The target is an HTH luxR-type domain-containing protein from Kitasatospora.

Target sequence, possibly a single domain: MTAADQQDAVHLTRLRDLTAQEHKLAVLVATGIGPRGIAAAPGPYRSTEAARKAVEALLRRTGARTRPQLSGWMAAAGLISAPIDTEGVAAARSGLPPRCLTILYGWADGLTTEAVARVLGLGAAQKSMAAYLRTLFLRLGVWSPEEAVVVGVLTGLVEPAPPGEAAS

Starting antibody Fv, with heavy chain (HC) and light chain (LC) each numbered sequentially: VH: QVQLVQSGAEVKKPGSSVKVSCKASGGTFSDLIISWVRQAPGQGLEWMGRIMISRGRPNYAQKFQGRVTITADESTSTAYMELSSLRSEDTAVYYCASENLNTNSWGDGLAIWGQGTMVTVSS VL: DIQMTQSPSSLSASVGDRVTITCRASQGIDSYLAWYQQKPGKAPKLLIYDADTLHTGVPSRFSGSGSGTDFTFTISSLQPEDIATYYCQQSDPRDMTFGGGTKVEIK

Predicted starting complex, target first:
Amino acid sequence: MTAADQQDAVHLTRLRDLTAQEHKLAVLVATGIGPRGIAAAPGPYRSTEAARKAVEALLRRTGARTRPQLSGWMAAAGLISAPIDTEGVAAARSGLPPRCLTILYGWADGLTTEAVARVLGLGAAQKSMAAYLRTLFLRLGVWSPEEAVVVGVLTGLVEPAPPGEAAS
Amino acid sequence: QVQLVQSGAEVKKPGSSVKVSCKASGGTFSDLIISWVRQAPGQGLEWMGRIMISRGRPNYAQKFQGRVTITADESTSTAYMELSSLRSEDTAVYYCASENLNTNSWGDGLAIWGQGTMVTVSS
Amino acid sequence: DIQMTQSPSSLSASVGDRVTITCRASQGIDSYLAWYQQKPGKAPKLLIYDADTLHTGVPSRFSGSGSGTDFTFTISSLQPEDIATYYCQQSDPRDMTFGGGTKVEIK
């Protein structure tokens, strides 16, 4: 058993050891809603601040750097599913530009949208980044980075990496 | 040239739900993204959410998450917004508005508006 | 959600004056910003989209500029029919938020 295999096993254990409440929170996060929306949804998080702290704690407990990264990991482990028309997504994949895939890979790896824009060299060309985001979201039938990564994982567009050295 | 026509005014009791309709004509319904925007008397505009018609995929403002449901029926070219657990502060005019999915003009804004539906929540 | 801070909340100006309204986004939104005019009892009317593009039929005295986080809406010569409330709105793919509005009145 290699060091990489041991790291994979610890990672999967952390995801599988989430409480039922933490798992429900991860499902809400995967829909792309923020802390205010989580507080408005049925559940134990009665204020925006309580929801924010719970999400922060969930990210820390799982070792995820960002919400999209956690959502991708949960999807790859079979711990959440897409409520999305997978046939419609499969039909839309054939036209996805390479830079849209780079965005998807970056989010799955825990990069922020700003960090991915820097990887793409798009700092001064902000219209280009927003156009790629629109294309990616409309092609995948999603409205958030979290949903995009989940769909990307479930349709095979991206394979999330376990925690380790992150591209930054 | 798409036109949006909304259902009529409603009076509701606190704790109930309201479902407002928005019928589209004069274009291709599946090409639309339909937004819902409300305005309380004397107040500003408040975006509630939208739906990508071709995918049946809604997206909600965080404030309304858990209380709003946005749907569409392609067979009747009609979008719906349902708001539950009504309170007096939900008294407002509710608008539907659209942008066109088929253009790469992401920033076209909400060019087409329904006439508005007054929803009054009182005992 | 991206917050849109619109200023001023109200202003009074004379006919013929240049009027300027600003919006600031809490995050970069590229040029995906629209400006709306709303008169009492009416639905909002799109004036400008993509930060600087006039919607069909909008008079040339209206203009917009900006990108990233800072945006400006200008009426070059205020007319009596321009009495209204003006709203900015970001349309970045993540959400669609309105500014708080600016009520424009004639002195």

All structures and outcomes here are computed predictions, untested by experiment.

## Variant 1

Q: What does HC N59S + E99M do to the starting design, the first baseline?

A: It is predicted to be deleterious and is dropped. The mutations shorten a CDR-H2 side chain and remove a CDR-H3 charge, but neither design docks reliably, so contacts cannot explain the result.

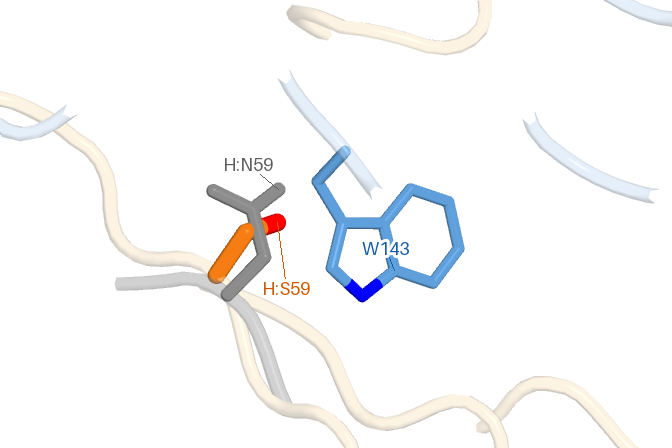
HC N59S near target Trp143, with the old side chain gray, the new one orange and target residues blue. Throughout, dashed lines are the polar contacts of just the one model drawn; the text counts only contacts that most of the models share.

## Variant 2

Q: How does HC R50M + R57P fare?

A: This pair is predicted to be deleterious, so the baseline stays. CDR-H2 loses two positive charges and proline restricts its backbone, but the binding mode remains too uncertain to blame either change.

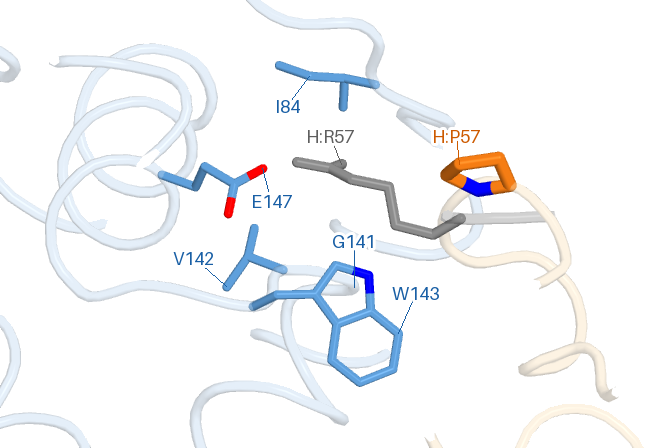
HC R57P with target Gly141, Trp143 and Glu147.

## Variant 3

Q: What about HC R50I + W106D?

A: The prediction is deleterious, and both are discarded. Isoleucine removes a CDR-H2 charge and aspartate replaces a large CDR-H3 ring, with no trustworthy placement on the target to interpret.

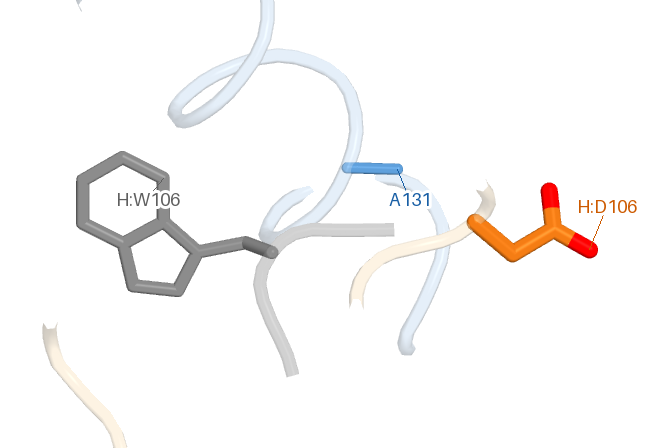
HC W106D near target Ala131, with the old binder overlaid on the new pose.

## Variant 4

Q: What follows from HC I51L + R55V?

A: These mutations are predicted to be deleterious and are not kept. In CDR-H2, one reshapes a hydrophobic side chain and the other replaces a long, charged one with a short, branched one. Docking stays unresolved.

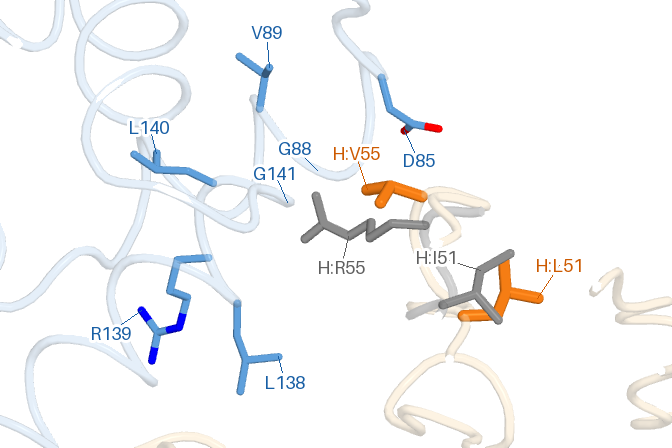
HC I51L + R55V with target Asp85, Leu138 and Gly141.

## Variant 5

Q: How does HC R55I + N59V compare?

A: It is predicted to be deleterious, leaving the baseline unchanged. Two polar CDR-H2 residues become hydrophobic, and there are still no dependable contacts to say why this hurts.

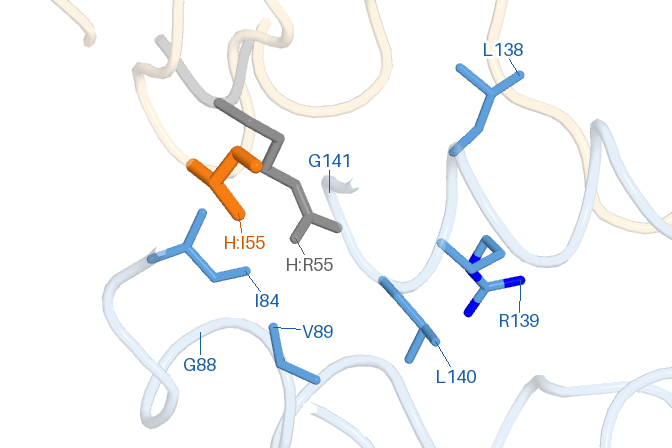
HC R55I with target Ile84, Leu138 and Gly141.

## Variant 6

Q: What happens with HC R55K + W106R?

A: The pair is predicted to be beneficial and becomes the baseline. A credible binding mode appears, with HC Lys55 in CDR-H2 lying against target Gly141 and forming a salt bridge with target Asp85. HC Arg106 in CDR-H3 makes no lasting contact. Position 55 was already positive, so its charge alone cannot explain the gain, and either mutation could be responsible.

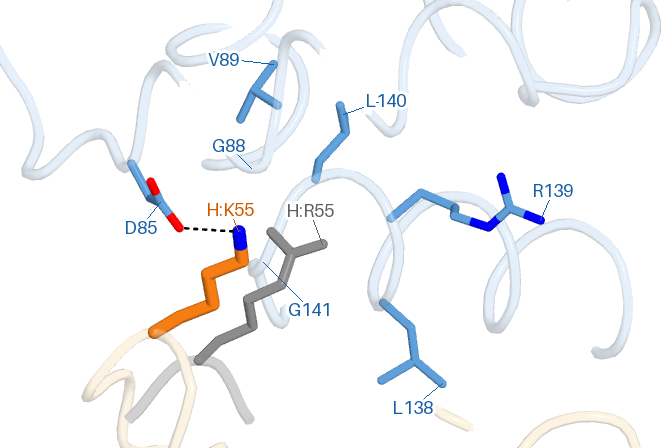
HC R55K with target Asp85, Leu138 and Gly141.

## Variant 7

Q: What is the effect of HC S105T + LC D30L?

A: The effect is predicted to be beneficial, and both are carried forward. In CDR-L1, Asp30 only grazes target Ser128, whereas Leu30 rests against target Gln126 and Ala130. Leucine plausibly suits this helical surface because it can be buried without stripping water from a charge. HC position 105 in CDR-H3 has no consistent contact either way.

Elsewhere, LC Asp50 gains a salt bridge with target Lys127 and HC Gln62 meets target Gly37, while LC Pro93 leaves target Leu133.

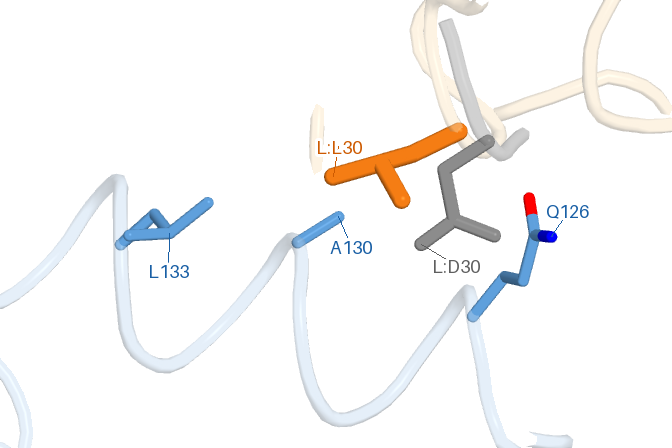
LC D30L with target Gln126, Ala130 and Leu133, the old binder overlaid on the new pose.

## Variant 8

Q: What does HC R57S + D108W bring?

A: This variant is predicted to be beneficial and takes over as baseline. In CDR-H2, Ser57 gives up the arginine's salt bridge with target Glu147 but keeps the backbone-mediated hydrogen bonds with target Gly141 and Trp143. In CDR-H3, Asp108 only brushes target Arg134, while Trp108 nestles against target Arg134, Leu138 and Trp143. A broad ring suits such nonpolar and flat side chains and may outweigh the lost salt bridge, though neither mutation is tested alone.

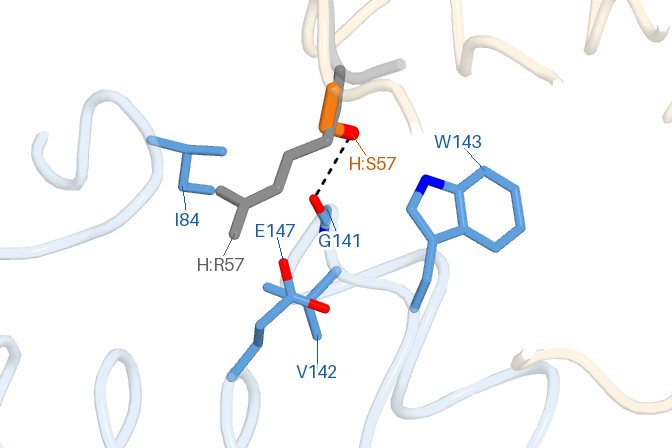
HC R57S with target Gly141, Trp143 and Glu147.

## Variant 9

Q: Where does LC Y32F + P93V lead?

A: It is predicted to be neutral and is not adopted. In CDR-L1, Phe32 loses the tyrosine's hydrogen bond to the backbone of target Ala130, still touches that residue, and adds target Leu133 and Arg134. Extra packing may offset the missing bond. In CDR-L3, Val93 meets target Phe137 just as proline does.

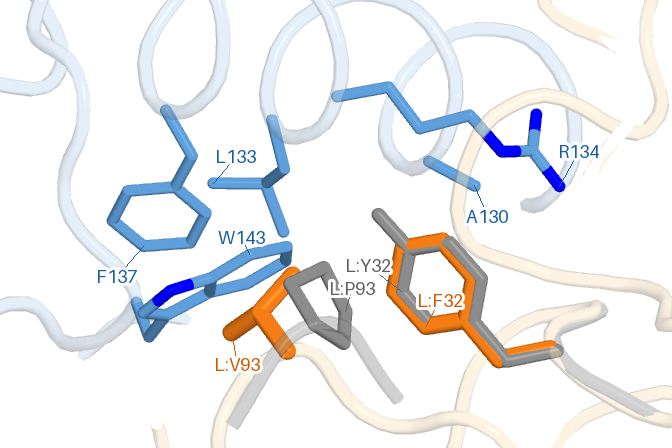
LC Y32F + P93V with target Ala130, Leu133, Arg134 and Phe137.

## Variant 10

Q: How does the baseline respond to HC R50F + LC P93F?

A: The pair is predicted to be strongly deleterious and is rejected. HC Phe50 contacts target Trp143, as the arginine does. LC Phe93 extends beyond target Phe137 to Arg134 and Trp143. Meanwhile, HC Trp108 loses target Trp143 and HC Met52 loses target Gly141. The two new rings may crowd the area, displacing existing contacts, but their effects cannot be separated.

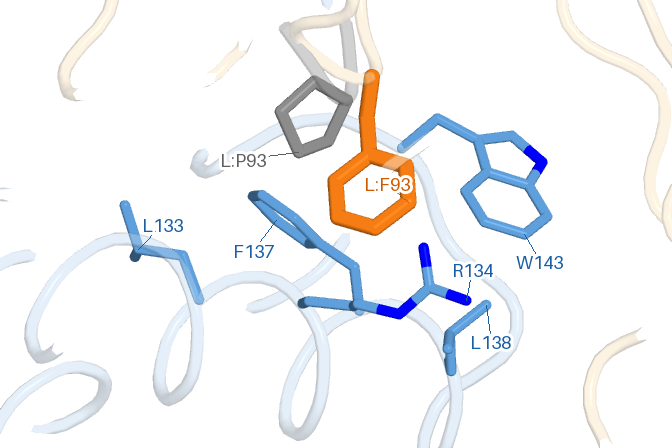
LC P93F with target Arg134, Phe137 and Trp143.

## Variant 11

Q: What comes of HC L101V + LC T53D?

A: The outcome is predicted to be beneficial, giving a new baseline. HC Val101 in CDR-H3 preserves the leucine's contact with target Leu138. In CDR-L2, Thr53 scarcely reaches target Lys127, but Asp53 forms a salt bridge with it, and LC Asp50 adds a backbone hydrogen bond to the same lysine. Charge pairing is a plausible explanation, although the valine may contribute.

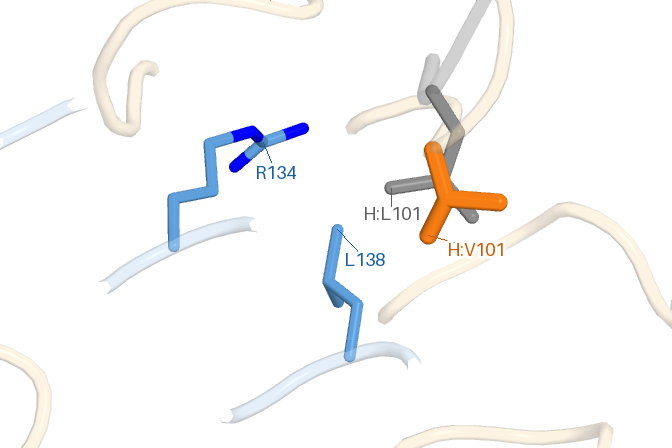
HC L101V with target Arg134 and Leu138.

## Variant 12

Q: What does HC R50H + P58I change?

A: These CDR-H2 mutations are predicted to be beneficial and join the baseline. HC His50 sits against target Trp143 as arginine did, and HC position 58 only skims it before and after. The one new contact is between HC Ser57 and that tryptophan. Removing proline might let the loop settle closer, but the contacts explain little.

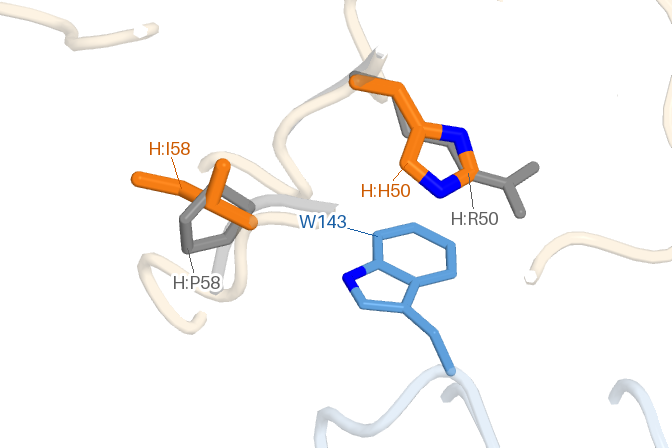
HC R50H + P58I with target Trp143.

## Variant 13

Q: How does LC S31T + Y32I perform?

A: It is predicted to be neutral, so the baseline stands. LC Thr31 keeps the serine's contact with target Lys127 and adds target Gln126, which LC Ser67 stops touching. LC Ile32 stays against target Ala130 without the tyrosine's hydrogen bond. As in variant 9, that bond appears dispensable.

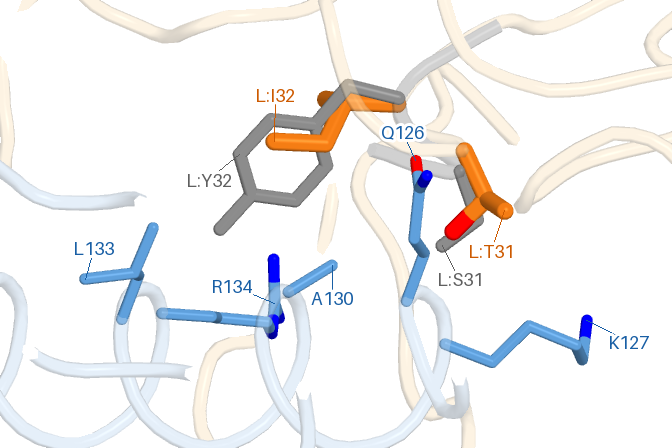
LC S31T + Y32I with target Gln126, Lys127 and Ala130.

## Variant 14

Q: And LC S31T + D92Y?

A: The result is predicted to be neutral, and neither is retained. LC Thr31 again reaches target Gln126 and Lys127. In CDR-L3, Asp92 has no stable contact, whereas Tyr92 hydrogen-bonds to target Thr113 and leans on target Leu133 and Phe137. LC Asp1 also engages target Gly34 and Gly37.

However, HC Ser57 and Gln62 lose hydrogen bonds with target Trp143 and Gly37 respectively, and LC Pro93 leaves target Trp143. Gains and losses seem to cancel.

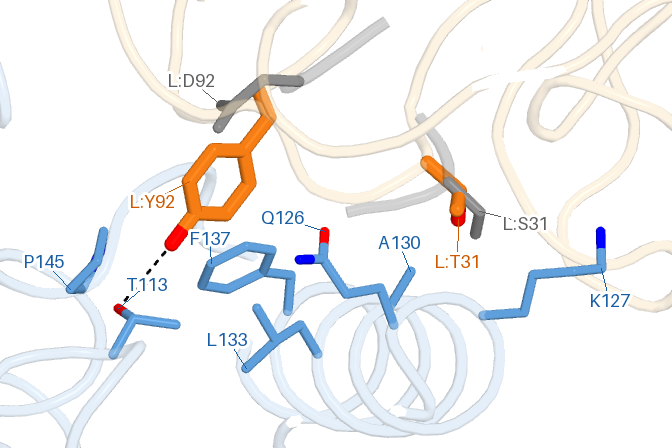
LC S31T + D92Y with target Thr113, Gln126, Lys127, Leu133 and Phe137.

## Variant 15

Q: What results from HC H50R + N100E?

A: This combination is predicted to be deleterious and is set aside. The restored HC Arg50 still touches target Trp143. In CDR-H3, Asn100 lightly contacts target Arg134, but Glu100 makes no persistent contact despite its complementary charge. LC Arg94 trades contact with target Ser144 for a hydrogen bond to the backbone of target Gly32. Together with variant 12, this hints that histidine suits HC position 50 better than arginine, though neither variant isolates it.

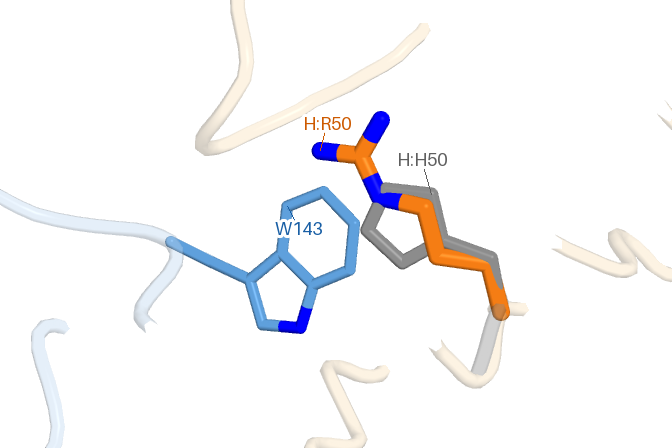
HC H50R with target Trp143.

## What the target wants

The overall best is variant 12, carrying HC R50H + R55K + R57S + P58I + L101V + S105T + W106R + D108W and LC D30L + T53D. It is predicted to be far better than the start, with a confidently modelled interface.

Final sequence: VH: QVQLVQSGAEVKKPGSSVKVSCKASGGTFSDLIISWVRQAPGQGLEWMGHIMISKGSINYAQKFQGRVTITADESTSTAYMELSSLRSEDTAVYYCASENVNTNTRGWGLAIWGQGTMVTVSS VL: DIQMTQSPSSLSASVGDRVTITCRASQGILSYLAWYQQKPGKAPKLLIYDADDLHTGVPSRFSGSGSGTDFTFTISSLQPEDIATYYCQQSDPRDMTFGGGTKVEIK

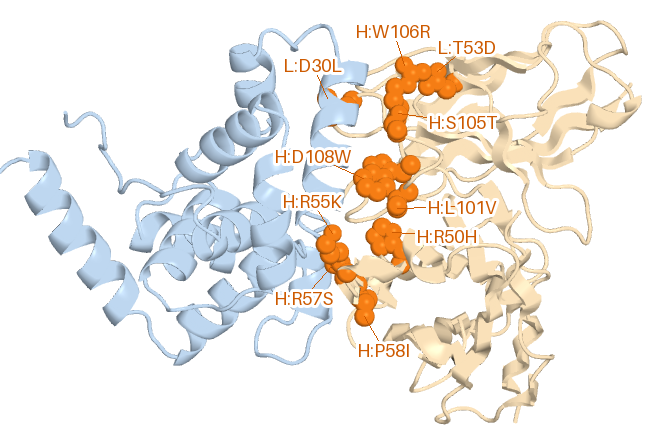
The final complex, with the target pale blue, the binder pale orange and side chains that differ from the start as orange spheres.

The predictions favor covering target Arg134, Phe137, Leu138 and Trp143 with a large aromatic at HC 108, supported by moderately sized residues: HC Ile33, His50, Met52 and Val101, and LC Pro93. HC Glu99 supplies an opposite charge for target Arg134. HC Ser57 hydrogen-bonds with target Gly141 and Trp143, and HC Lys55 now bonds to the backbone of target Leu138.

Around target Lys127, they favor acidic side chains at LC 50, 52 and 53. Beside target Gln126, Met129 and Ala130, they favor hydrophobic leucine at LC 30, while LC 32 tolerates tyrosine, phenylalanine or isoleucine in the combinations tried.

They argue against phenylalanines at HC 50 and LC 93 together, and against HC Arg50 combined with Glu100. Hydrophobic replacements at HC 55 also fare worse, though only in pairs and without reliable docking. HC Arg106 ends up near the like charge of target Lys127, so its inclusion is no reason to add positive charge there. Finally, extra contacts bring no predicted gain in the variants where established ones around target Trp143 are lost.